Scientist: The target is an XRE family transcriptional regulator from Morganellaceae: MEYQVPDTILKILADFPPEYICYVLNLHWDVLAYNQKADLYFHFSDYCTENRNYLYLLFMDPRYKTRINDWEHTADRLLASFRRDHARAKNDPNIRKLIAKLNCSSPEFKHMWEKHEIYPPCDGVRTLNFAGKNERYEYTSLAFDLEKYNRILVYIPKDK

The starting binder is: SPMLKVVKKLARKILKKYKENNIDTSKYRKEIRKELKEIAKRHGDDDDDIDEFLDDMMDDMSD

The two are predicted to dock like this:
């Protein structure tokens, strides 16, 4: 049975200012919902449900390497965060399948995964490049379903 | 801070949904408290305000 994002959450995404980047992830980072700006920046609608996974896209969509400032450093920290979030979880076959797929498809992923770097929690700031400009965002994630570990991510533009 | 305001609004709506569906809120309140305090710390805001916010919000839902 496919999980449906609650109407309450979908309405919240629709009500946020359009300049915010907002999307919903499940435990293994499948993208369950997103606003228009998230799609503009991260191209979620270009992918069918099977491939619409943030960790997968991070390494497999070359537009992410341009979009995310200092992609290599950021990807390494995101991967460390993914490990940390799932270190206490039971082995999820979807996570194992995702890791196997990425190890086979992305030498960069394989290298970073084997390196197993540990980083302190992120400072909640991310720089994204768009239309030749560097844009700074404060971002956070908030769990809204602790049983399934679904969360909403919100990026709010910082200073000019 | 705009982020703290956003996360408080989200937390209120999510907790309201839990209560309406008779789902125990204690685990979620613990997790959201942790997240709110982390955001508050980034902006130099007082941690005690977060506990007060959560207590006030739960009282409001009882009415």
């Amino acid at each position: 049975m496919e999980y449906q994002v609650p109407d309450t959450i979908l309405k919240i995404l629709a009500d946020f200012p359009p300049e915010y980047i907002c999307y919903v992830l499940n435990l293994h980072w499948d993208v369950l919902a997103y606003n228009q700006k998230a799609d503009l920046y991260f191209h979620f609608s270009d992918y069918c449900t099977e491939n619409r996974n943030y960790l997968y896209l991070l390494f497999m969509d070359p537009r992410y390497k341009t979009r995310i400032n200092d992609w290599e450093h950021t990807a390494d920290r995101l991967l460390a965060s993914f490990r940390r979030d799932h270190a206490r979880a039971k082995n999820d076959p979807n996570i194992r399948k995702l890791i196997a797929k990425l190890n086979c498809s992305s030498p960069e992923f394989k290298h970073m995964w084997e390196k197993h770097e540990i980083y302190p929690p992120c400072d909640g700031v991310r720089t994204l490049n768009f239309a030749g400009k560097n844009e700074r965002y404060e971002y956070t994630s908030l769990a809204f379903d602790l049983e399934k570990y679904n969360r909403i991510l919100v990026y709010i533009p910082k200073d000019k | 801070s705009p982020m703290l305001k956003v996360v408080k609004k989200l937390a209120r709506k999510i907790l309201k949904k839990y209560k309406e569906n008779n789902i125990d809120t204690s685990k979620y309140r613990k997790e959201i408290r942790k997240e709110l305090k982390e955001i508050a710390k980034r902006h130099g805001d007082d941690d005690d305000d977060i506990d007060e916010f959560l207590d006030d919000m739960m009282d409001d839902m009882s009415d």

All structures and changes in binding here are computed, not measured.

Binder R42, in helix 2, hydrogen-bonds to the backbone of target Y139. Does R42K make it bind better?

Colleague: No, predicted binding is far worse. The mutant has no reliable placement on the target, so there are no contacts to explain why. We keep the start as the working design.

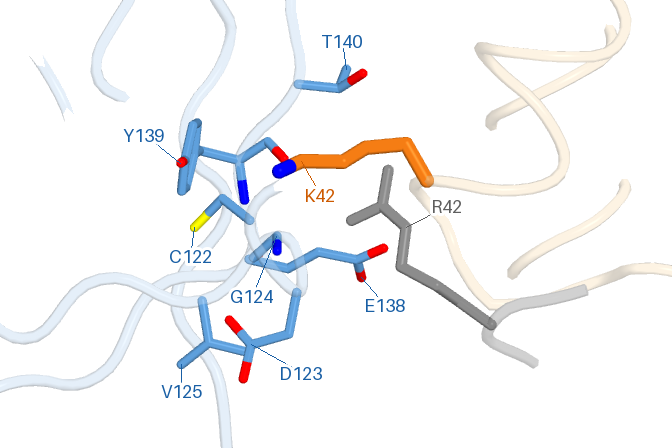
R42K overlaid on the starting pose near target E138, Y139 and T140, with the old side chain gray, the new one orange and target residues blue. Here and below, any dashes link polar atoms that lie close in one sampled model; the discussion ignores those that don't recur across predictions.

Scientist: Binder E31, in helix 2, rests against target L146. How does binding shift, if at all, with E31I?

Colleague: It shifts downward in the prediction. Isoleucine still meets L146, so the contacts leave the loss unexplained. Glutamate stays.

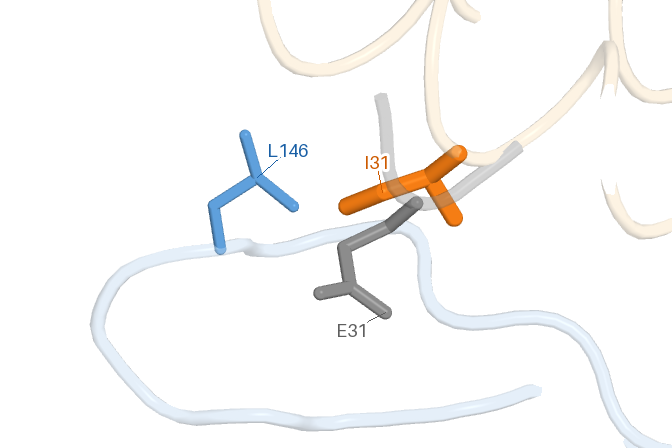
E31I beside target L146.

Scientist: Binder E38, also in helix 2, has no lasting contact with the target. Does E38Q tend to improve or spoil binding?

Colleague: It seems to do neither, as modelled. Glutamine only grazes target C122, so the position is probably too peripheral for its charge to matter. We keep E38.

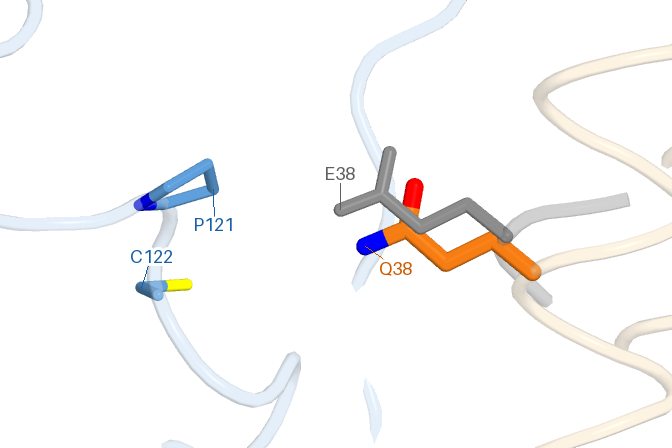
E38Q near target P121 and C122.

Scientist: Back to binder E31, against target L146. Is E31D harmful or helpful?

Colleague: Harmful, the prediction says. Aspartate keeps the charge but hardly reaches L146. Like isoleucine, it is shorter than glutamate, so reach may matter here.

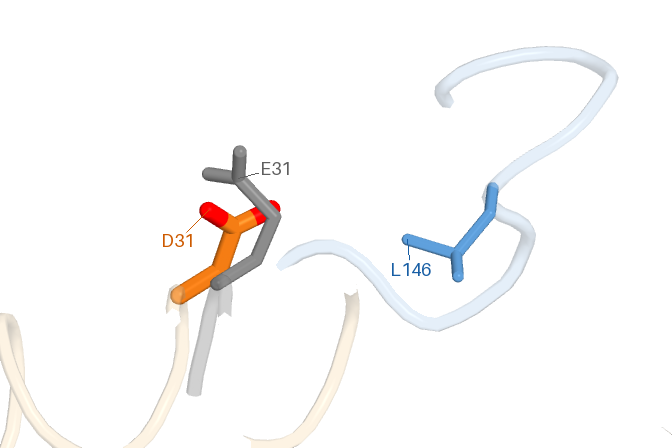
E31D beside target L146.

Scientist: Binder Y28, in the loop, lies against target A143 and L146 and hydrogen-bonds to the A143 backbone. Does Y28F bind better?

Colleague: No, predicted binding stays about the same. Phenylalanine loses the hydrogen bond and only brushes target L142, A143 and L146, suggesting that this design can spare the hydroxyl. With no gain, we keep tyrosine.

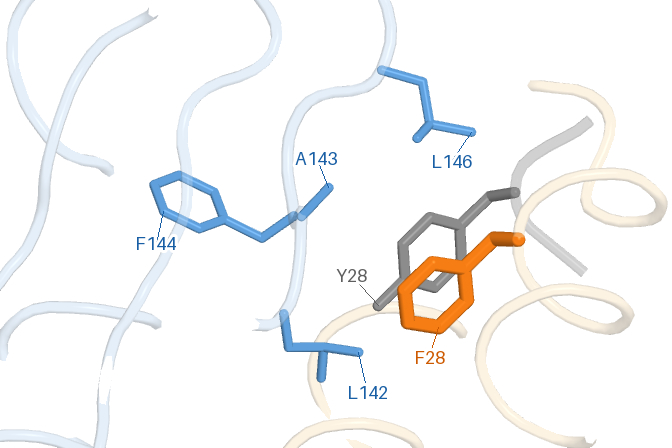
Y28F near target L142, A143, F144 and L146.

Scientist: Binder L10, in helix 1, nestles among target I12, F16, L142 and I152. Which way does L10M shift binding?

Colleague: Sharply downward in the prediction, with no dependable bound arrangement. Methionine is also hydrophobic, but longer and unbranched, so this pocket may need leucine's shape.

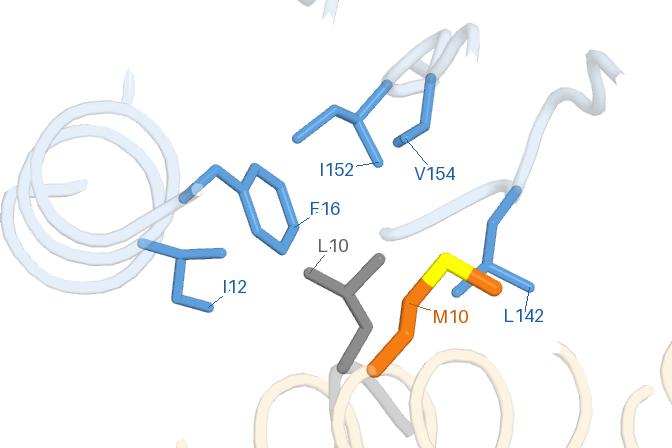
L10M overlaid on the starting pose among target I12, F16, L142 and I152.

Scientist: Next to it, binder A11 just grazes target L142. Does A11E improve or spoil binding?

Colleague: It is predicted to spoil it badly, and the complex becomes uncertain. A likely reason is the cost of pushing a charged group against that nonpolar leucine.

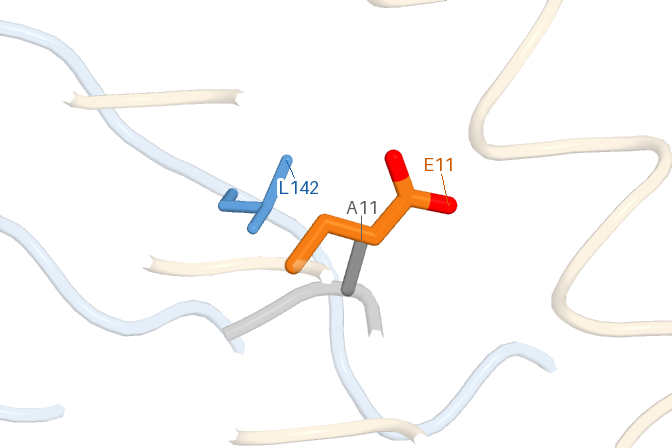
A11E beside target L142.

Scientist: Binder K17, further along helix 1, makes slight contact with target T8. Is K17Y harmful or helpful?

Colleague: Helpful, by the prediction. Tyrosine settles against target P6 and T8, where its ring probably covers more surface than a flexible lysine. Elsewhere, binder E35 gains a salt bridge to target R151 and a hydrogen bond to the target's A143 backbone. This mutant becomes the working design.

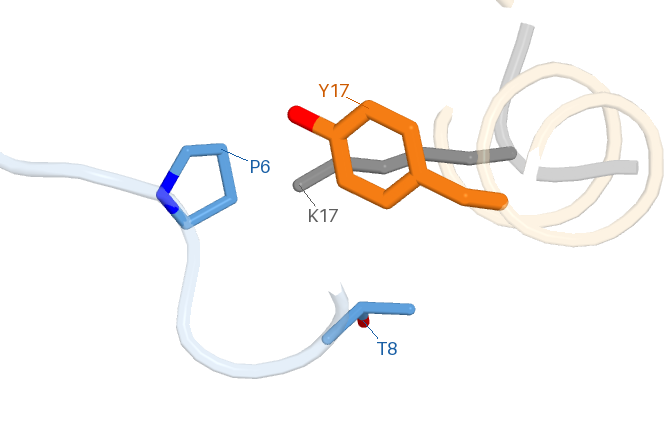
K17Y beside target P6 and T8.

Scientist: Binder K13, in helix 1, leans on target I12. Does K13R make the working design bind better?

Colleague: No, computed binding is about the same. Arginine keeps that contact and adds a salt bridge to target D15, but water may compete too well for the pair to add much. Lysine stays.

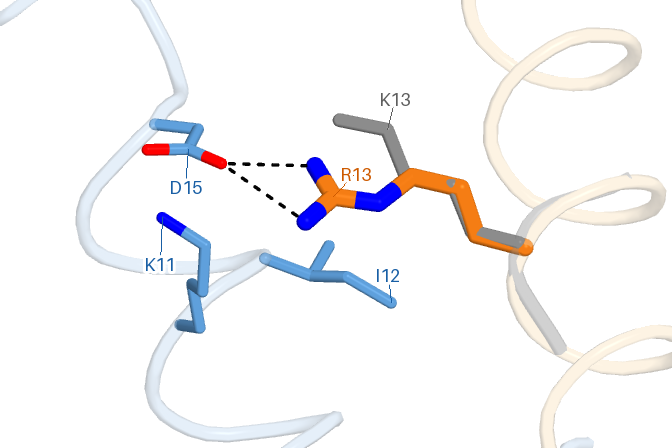
K13R near target K11, I12 and D15.

Scientist: What about binder E35, in helix 2, with its links to target R151 and the A143 backbone? How does E35Q shift binding?

Colleague: Predicted binding shifts downward. Glutamine hydrogen-bonds to target T140 and the S141 backbone instead. Being neutral, it cannot form the salt bridge, which probably accounts for the loss.

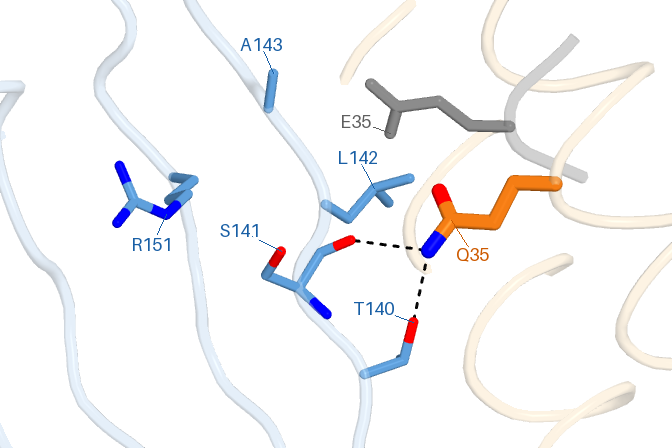
E35Q near target T140, S141, A143 and R151.

Scientist: Binder I32, in helix 2, sits against target L142. Does I32F tend to improve or spoil things?

Colleague: It tends to spoil predicted binding. Phenylalanine still meets L142, but binder Y28 and E35 lose their hydrogen bonds to the target's A143 backbone. The larger ring may crowd its neighbors out of position.

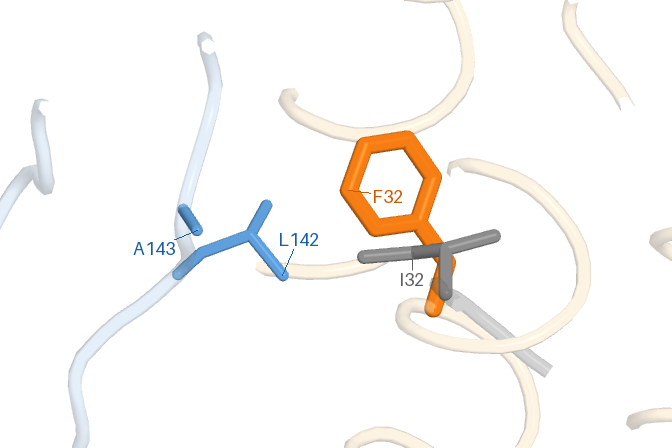
I32F beside target L142 and A143.

Scientist: Binder E31 still rests on target L146. With Y17 in place, is E31D harmful or helpful?

Colleague: Harmful again in the prediction. Aspartate makes only glancing contact with L146, and binder Y28 slips off target A143 and F144. That fits a preference for the longer side chain.

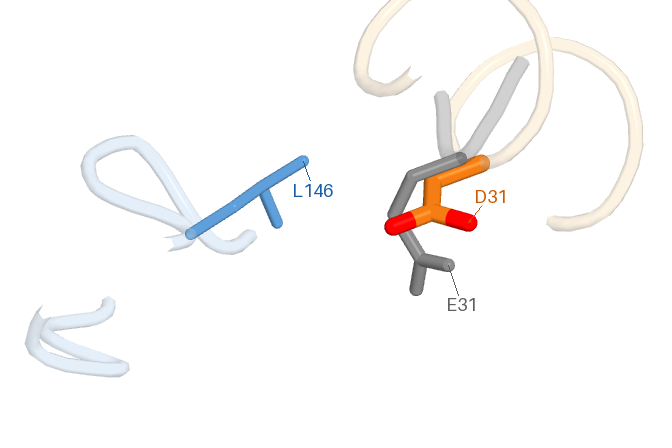
E31D in the Y17 design, beside target L146.

Scientist: Binder Y28 now lies against target A143, F144 and L146, still bonded to the A143 backbone. Does Y28V bind better?

Colleague: No, it is predicted to bind worse. Valine keeps only the L146 contact, and binder E35 loses its links to target A143 and R151. A small side chain probably cannot span this stretch.

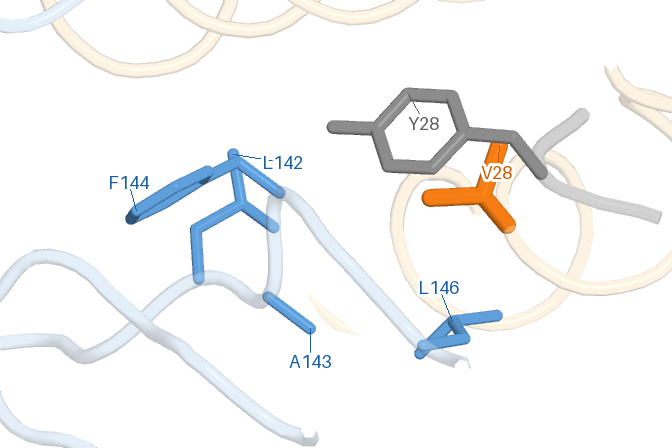
Y28V near target A143, F144 and L146.

Scientist: In the working design, binder R42 only skims target C122, D123, G124, Y139 and T140. How does binding shift with R42E?

Colleague: It doesn't shift appreciably in the prediction. Glutamate hydrogen-bonds to the backbone of target G124. Positive charge seems unnecessary here, which makes the lysine result in the starting design hard to rationalize. We keep arginine.

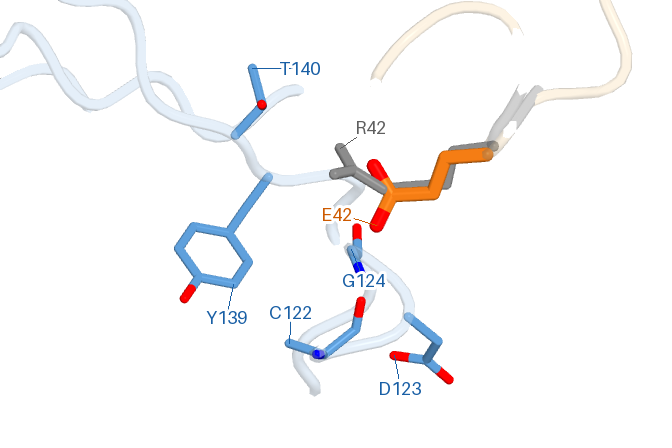
R42E near target C122, D123, G124, Y139 and T140.

Scientist: Binder Y17 covers target P6 and T8. Does Y17G improve or spoil binding?

Colleague: It spoils it, as modelled. Glycine makes no lasting target contact, supporting the idea that the ring contributes. It may also loosen the helix.

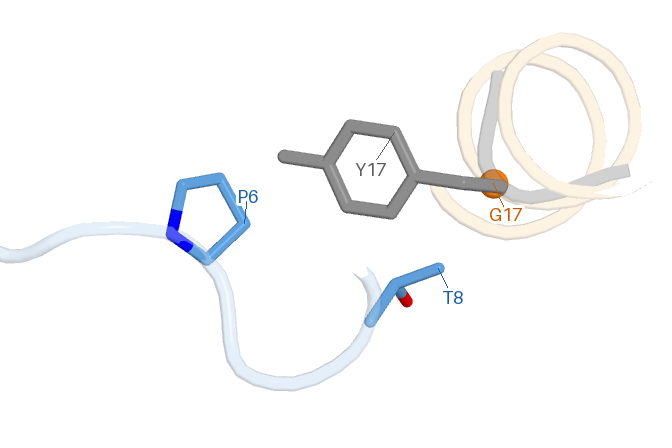
Y17G near target P6 and T8.

Scientist: Return to binder Y28, bonded to the target's A143 backbone and touching A143, F144 and L146. Is Y28F harmful or helpful alongside Y17?

Colleague: Harmful this time, according to the prediction. Phenylalanine lies against target L142 and A143 without the hydrogen bond, and binder E35 loses its links to target A143 and R151. The hydroxyl may help hold an arrangement that the starting design lacked.

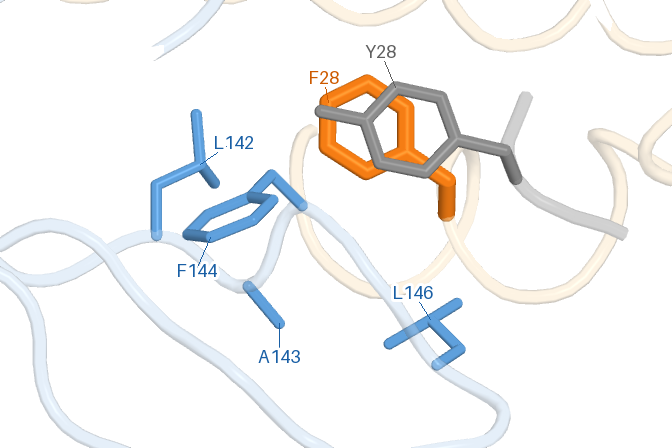
Y28F in the Y17 design, near target L142, A143, F144 and L146.

Scientist: Binder M3, at the start of helix 1, touches target E138, Y139, T140 and I156. Does M3P bind better?

Colleague: No, expected binding stays about the same. Proline keeps these contacts except Y139, and a helix's first turn often tolerates it. We stay with methionine.

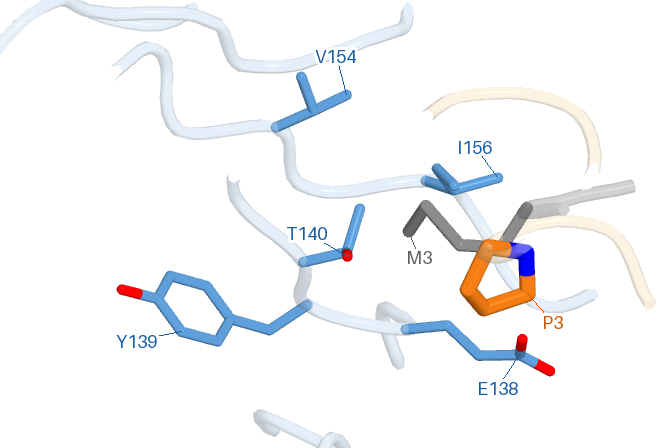
M3P near target E138, Y139, T140 and I156.

Scientist: Binder A11 still only brushes target L142. How does binding shift with A11W?

Colleague: It shifts upward in the prediction. Tryptophan presses against L142, as binder I14 now does too, and binder Y18 reaches target F144 and L146. Binder Y28 loses its hold on target A143, but the added nonpolar contact probably outweighs that. This becomes the working design.

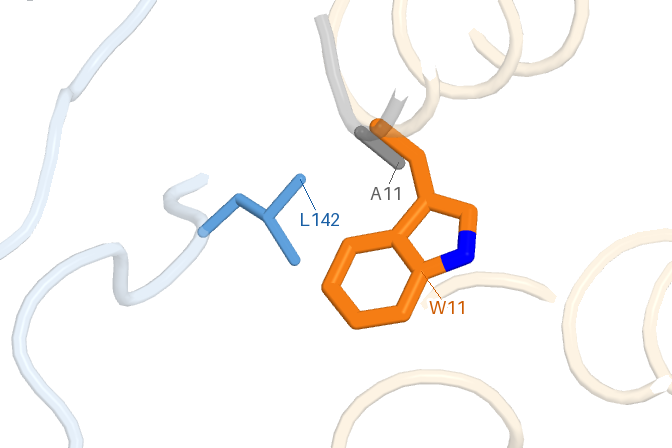
A11W beside target L142.

Scientist: Binder I32 now rests against target L146. Does I32F improve or spoil binding in this setting?

Colleague: It spoils predicted binding here too. Phenylalanine keeps that contact, but binder Y18 and T25 lose theirs with L146, again suggesting crowding. Isoleucine stays.

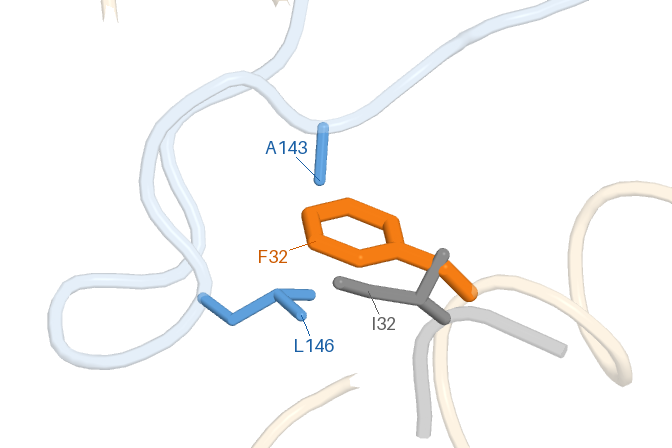
I32F in the W11 design, beside target A143 and L146.

Scientist: Which design comes out best overall?

Colleague: The one carrying K17Y and A11W. It is predicted to bind far better than the start, with a confidently modelled interface. Its sequence is: SPMLKVVKKLWRKILKYYKENNIDTSKYRKEIRKELKEIAKRHGDDDDDIDEFLDDMMDDMSD

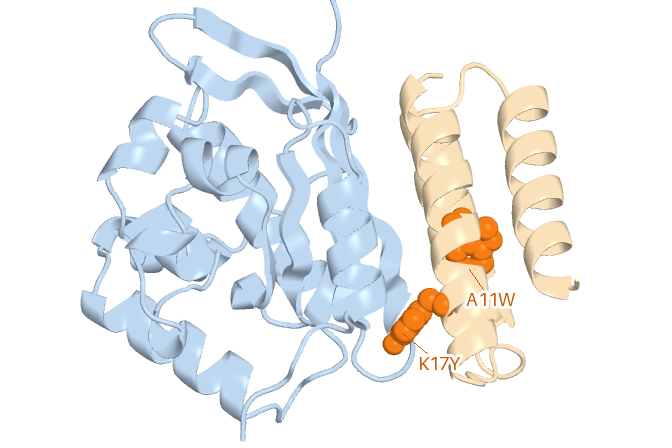
The final complex, with the target pale blue, the binder pale orange and the side chains that differ from the start as orange spheres.

Scientist: So what does this target want from a binder?

Colleague: The predictions favor broad nonpolar contact from helix 1. Binder L10 sits against target F16 and L142, where leucine's shape seems to matter. Aromatic rings suit binder position 11, over target L142, and position 17, over target P6, T8 and I9. Binder M3, V6, I14 and Y18 extend that surface, though only position 3 is probed, and it tolerates proline.

Around target L146, they favor tyrosine at binder position 28 and isoleucine at 32. Glutamate is preferred at binder 31, for less clear reasons, and at 35, which can reach the target's A143 backbone and, in some designs, R151.

On the binder, they argue against methionine at 10, glutamate at 11, glycine at 17, valine or phenylalanine at 28, isoleucine or aspartate at 31, phenylalanine at 32, glutamine at 35 and lysine at 42. New polar contacts at the edges, from binder 13 or 42, bring no predicted gain. The gains come from placing rings where the binder had only grazed the target.